A proline in a loop stands out from the otherwise mostly helical site considered here, on 5-carboxymethyl-2-hydroxymuconate isomerase from Robiginitomaculaceae. The binder is a nanobody. All structures and binding changes come from a computational model, not from measurement.

Target sequence: MPHIIVEHSKGIAKTLYIQRLLGHLHEAAMAMPALPTGGIRTRAQSFERYRVGDGVLGREFIYITVRIGQGREDATKREIGDVLFKVLTDFTKEHFDAGNPLSLGLELQEIKKDWTWKKNNIHDIIKGTSNG

Starting nanobody: QVQLVESGGGLVQAEGSLRLSCLVSGDVSRIYMMGWYRQAPGKQREFVARIFSFGMIDYADSVRGRFTISKDNSKKTLYLQMGSLQPEDTAVYYCRLLTKKEYWGQGTQVTVSS

Modelled complex:
């Protein structure tokens, strides 16, 4: 059940199209076999009230939290983090090249199998259309 | 239907180079990713390199700086230029194409001798 959660300062959305970032993250996640497509949930939350670093106006942030079910090998988890963070760094490259202040981060979290509840028919719907 | 045909494998001396090709045939819907994977005897298949639809290229750490992935859309061909080959690179190399469906080639053997 992969979650890709983008939290960002409202200010960065003035120069970066967050919906496109979500599209790139989602496509990258679909390309990784460890992330079943029918379970991927990619979303963003904008923060209107924030401070970054030294608190000077114009400091912006983008942070990604990736939550996946437990049980994957460390190498697989590292790949997921590396790929999704590279999507973010490639997406923001021009912002950094222009010298504009921006703080990026990504964290991968595991969901314990005994403490999650799910009901999801999207896997079956995709299987029906993809096989047909 | 969609088929992937790999070529360019073979036997090469350490420090040598090879170029793998993967020809995509058939009518292909939107491509999300094209990539190369490999499997050495007794090991699980592992990622080598990939290109996403939005242009991002990603390499496994073990090949970064030595291998270059590229594609030629007009020829429907994916390439893997492999340089500074080492015996540890010996494996069957597979082409992968991800659309709504996942496609794999049959693989091409790369053997690097010392």

Numbering is sequential along each chain, not by an antibody scheme. Each step substitutes binder residues in the incumbent, the best design so far.

## Step 1: L98->M

L98, in CDR3, rests against target A31. Versus the incumbent, L98->M is predicted to bind better, and it is kept. Methionine retains A31 and also reaches target P33, probably because it is longer and more flexible.

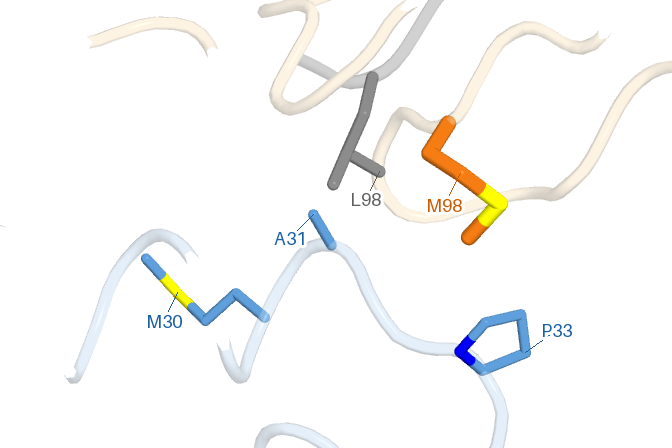
L98->M near target M30, A31 and P33, with the old side chain gray, the new one orange and target residues blue. In every panel, a dashed line is a polar contact in that particular model; the text goes by what most predictions agree on, which may be fewer bonds.

## Step 2: R96->Y + M98->V

In CDR3, R96 grazes target P33, while M98 lies against A31 and P33. The variant's affinity is estimated to be far lower than the incumbent's. The model cannot place it reliably. Lost charge or shorter reach could be responsible.

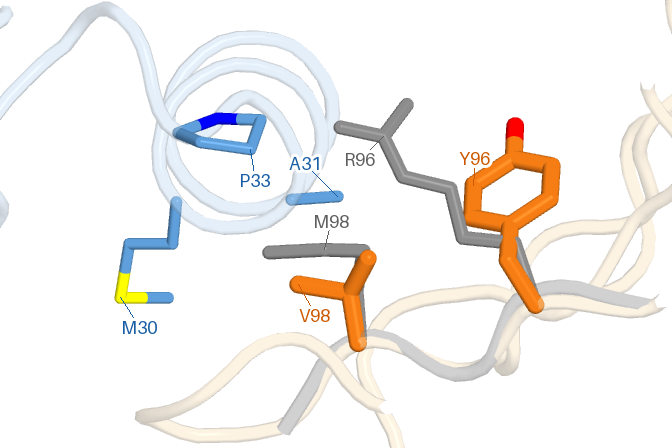
R96->Y + M98->V overlaid on the earlier pose, near target M30, A31 and P33.

## Step 3: F52->W

F52, in CDR2, sits on target A28, A31 and V83. Our model suggests that F52->W greatly hinders recognition. Tryptophan keeps those partners, but binder Y32 loses target A31 and binder M98 loses target P33. The larger ring may nudge neighboring loops away.

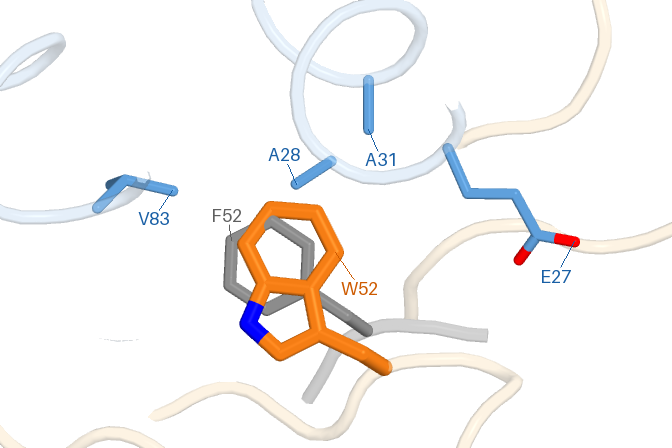
F52->W near target E27, A28, A31 and V83.

## Step 4: R50->G

R50, in CDR2, forms a salt bridge with target E79. Versus the incumbent, R50->G is predicted to bind far worse. No dependable complex emerges. Glycine removes both charge and bulk, and either loss could matter.

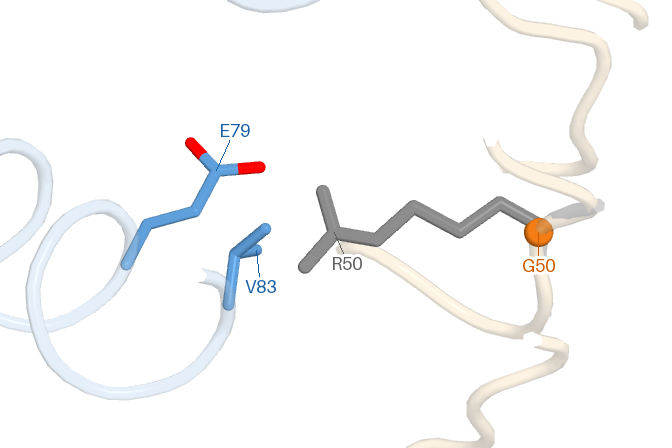
R50->G overlaid on the earlier pose, near target E79 and V83.

## Step 5: I57->L + K100->G

I57, in CDR2, brushes target K86, while K100, in CDR3, has no lasting contact. The variant's affinity is estimated to exceed the incumbent's, so both substitutions carry forward.

L57 still only brushes K86, but the G100 backbone hydrogen-bonds to the backbone of target M30 and A31. Binder Y37 also gains a hydrogen bond to target E79. Glycine may let the loop approach more closely, though its contribution is not isolated.

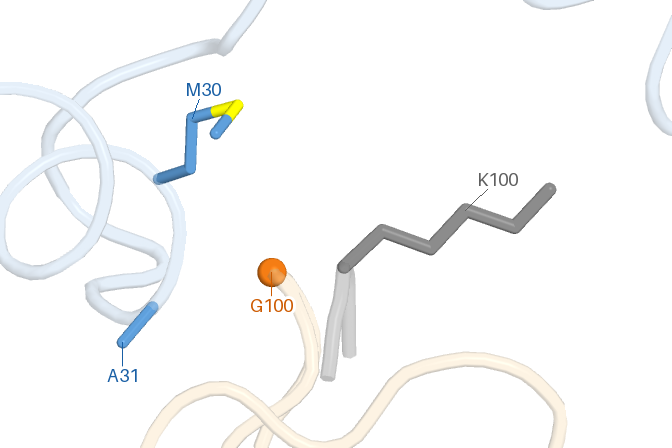
K100->G near target M30 and A31, with the old binder overlaid on the new pose.

## Step 6: D58->Q + R96->E

D58, in CDR2, lies against target K86, and R96 now forms a salt bridge with target E79. Our model suggests that this pair strongly hinders recognition. Q58 only skims target V83 and K86, E96 has no stable partner, and binder Y37 loses its bond to E79. Both substitutions remove a charge complementary to the target, a plausible cause.

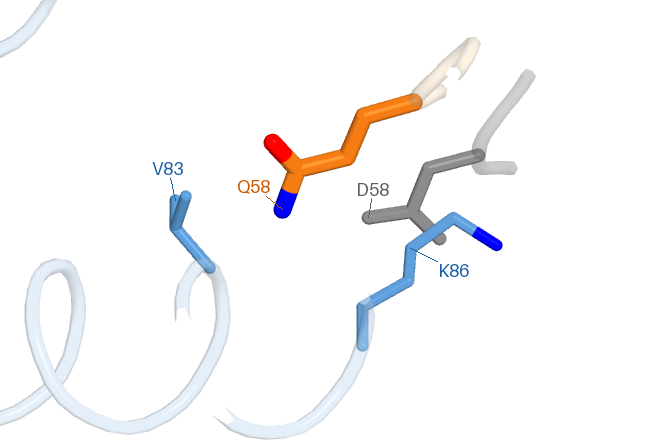
D58->Q near target V83 and K86.

## Step 7: M33->I

M33, in CDR1, contacts target A31. Versus the incumbent, M33->I is predicted to bind better and is retained. Isoleucine touches the same alanine, so the contacts do not explain the gain.

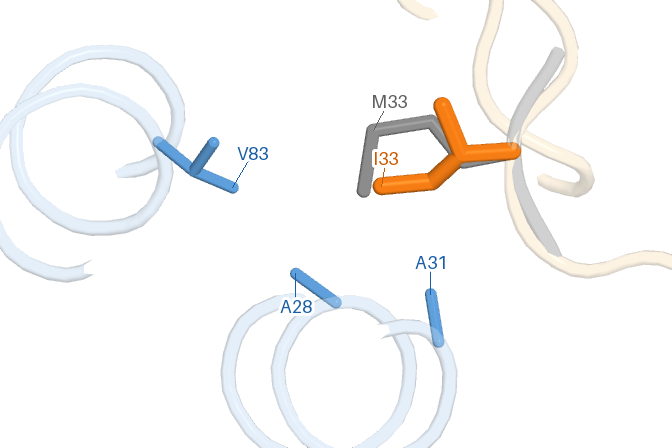
M33->I near target A28, A31 and V83.

## Step 8: R96->F

R96 pairs with target E79. The R96->F variant's affinity is estimated to be far below the incumbent's. Its placement is uncertain, but an uncharged ring cannot form a salt bridge, which likely accounts for the drop.

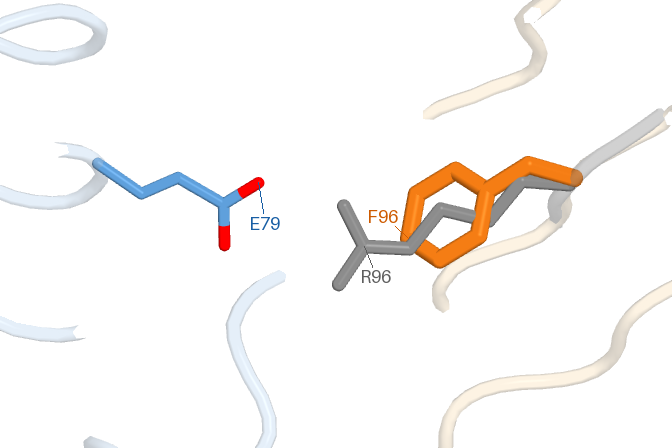
R96->F overlaid on the earlier pose, near target E79.

## Step 9: G100->F

G100 bonds through its backbone to target M30 and A31. Our model suggests that G100->F leaves recognition about the same, so the incumbent stays. F100 trades those bonds for packing against M30. Binder I31 replaces Y32 on target M30 and A31, and binder S53 loses its hydrogen bond to target E27. Gains and losses may cancel.

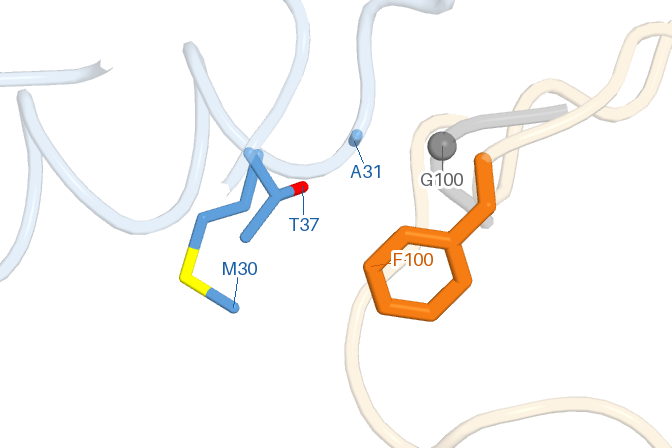
G100->F near target M30, A31 and T37.

## Step 10: R50->N + F52->H

R50 now only grazes target E79 and V83, while F52 covers target A28, V83 and V87. Versus the incumbent, the pair is predicted to bind far worse. The model finds no convincing arrangement. Polar histidine may suit that nonpolar patch poorly, but losing arginine could also be responsible.

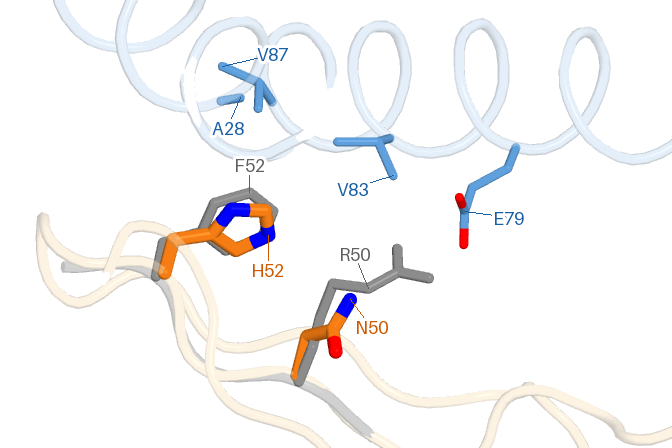
R50->N + F52->H overlaid on the earlier pose, near target A28, E79, V83 and V87.

## Step 11: Y59->W

Y59, in CDR2, makes no persistent contact with the target. The variant's affinity is estimated to be close to the incumbent's, and tyrosine stays. Tryptophan finds no partner either, which probably explains the indifference.

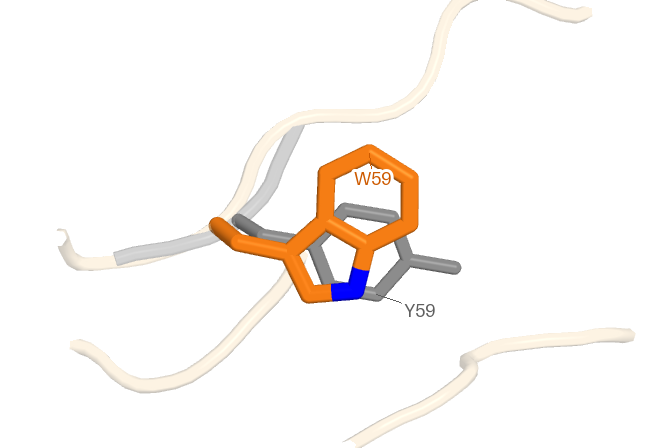
Y59->W, with no target residue close enough to draw.

## Step 12: R96->Y

R96 still holds its salt bridge to target E79. Our model suggests that R96->Y alone severely hinders recognition. No reliable binding geometry results. Tyrosine, like phenylalanine, apparently cannot stand in for the positive charge.

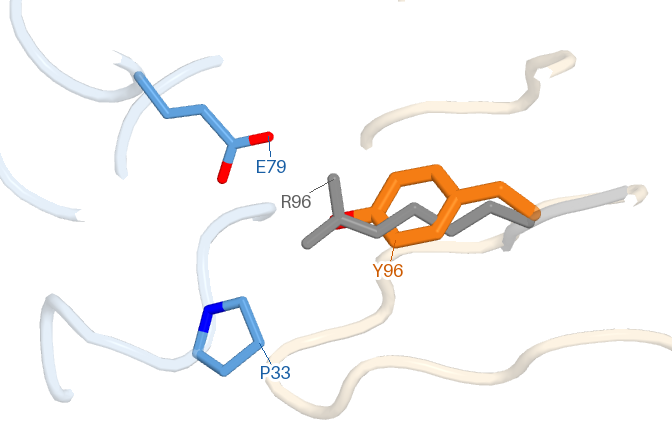
R96->Y overlaid on the earlier pose, near target P33 and E79.

## Step 13: R50->H

R50 touches target E79 and V83 only lightly. Versus the incumbent, R50->H is predicted to bind far worse. H50 skims only V83, while binder F52 loses target V87 and binder E102 loses target P33. Arginine's length and charge near E79 may matter more than its light contacts imply, consistent with the glycine result.

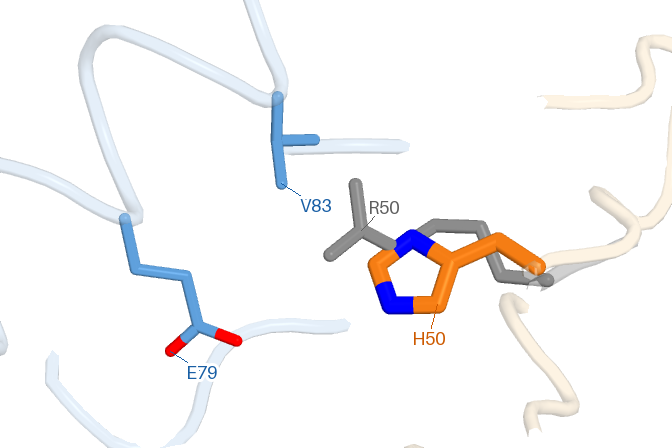
R50->H near target E79 and V83.

## Step 14: R30->S + G100->H

R30, in CDR1, forms a salt bridge with target E27, and G100 bonds to the backbone of target M30 and A31. The variant's affinity is estimated to be higher than the incumbent's, and both substitutions are adopted.

S30 has no lasting contact. H100 lies against target M30 and hydrogen-bonds to T37 and the backbone of M30 and A31. Binder I31 settles onto target E27, M30 and A31 as binder Y32 withdraws. These gains may outweigh the lost salt bridge, but neither substitution can be credited alone.

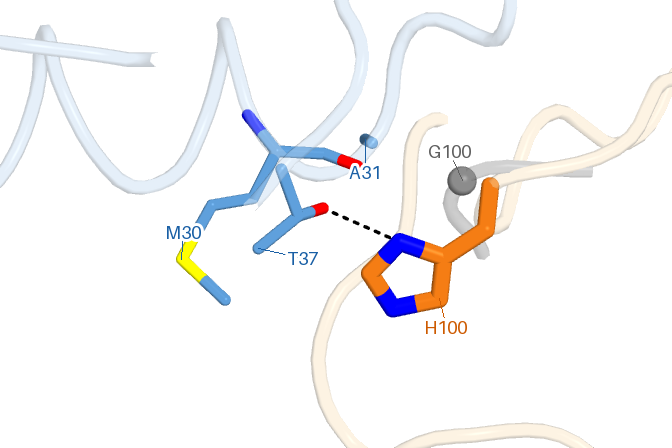
G100->H near target M30, A31 and T37.

## Step 15: T99->Q + H100->G

T99, in CDR3, brushes target A31, while H100 engages target M30, A31 and T37. Our model suggests that the pair enhances recognition, and it is kept.

Q99 and G100 both form backbone hydrogen bonds with the backbone of A31. Binder I33, R50 and E102 gain packing on target A28, V83 and P33, respectively. The loop may seat better overall despite losing histidine's contacts, although the individual effects are unresolved.

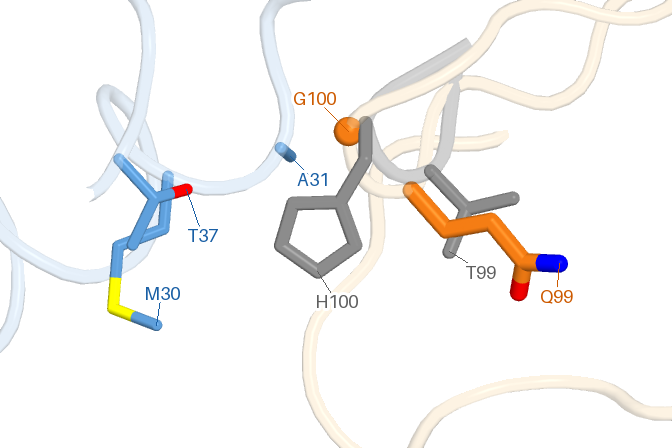
T99->Q + H100->G near target M30, A31 and T37.

## What this target wants

The step 15 design is the best overall, with a confidently modelled interface and far better predicted binding than the start. It carries R30->S + M33->I + I57->L + L98->M + T99->Q + K100->G.

Final sequence: QVQLVESGGGLVQAEGSLRLSCLVSGDVSSIYIMGWYRQAPGKQREFVARIFSFGMLDYADSVRGRFTISKDNSKKTLYLQMGSLQPEDTAVYYCRLMQGKEYWGQGTQVTVSS

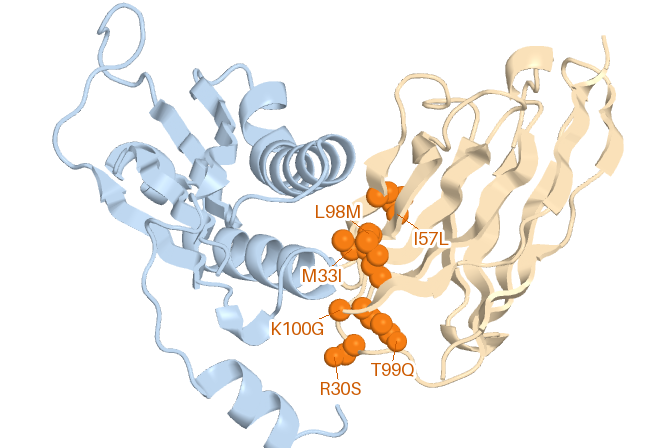
The final complex, with the target pale blue, the binder pale orange and side chains that differ from the start as orange spheres.

The predictions favor arginine at binder position 96, paired with target E79 alongside a hydrogen bond from binder Y37. They also favor arginine at 50, which ends up against target V83. Every variant replacing either arginine fares far worse.

Along the helices, the favored side chains are mostly nonpolar: isoleucine at 33 on target A28 and A31, and phenylalanine at 52 on target A28, V83 and V87, where bulkier tryptophan is best avoided. Binder F54 and M56 extend the contact toward target H24 and D90, respectively, but neither is varied.

In CDR3, the predictions favor methionine at 98, reaching target M32 and P33, and a backbone at 99 and 100 that can hydrogen-bond to target A31. Position 100 accommodates glycine, histidine or phenylalanine, so small size is not required. The salt bridge from binder position 30 appears dispensable, whereas removing the positive side chains at 50 or 96 is the clearest thing to avoid.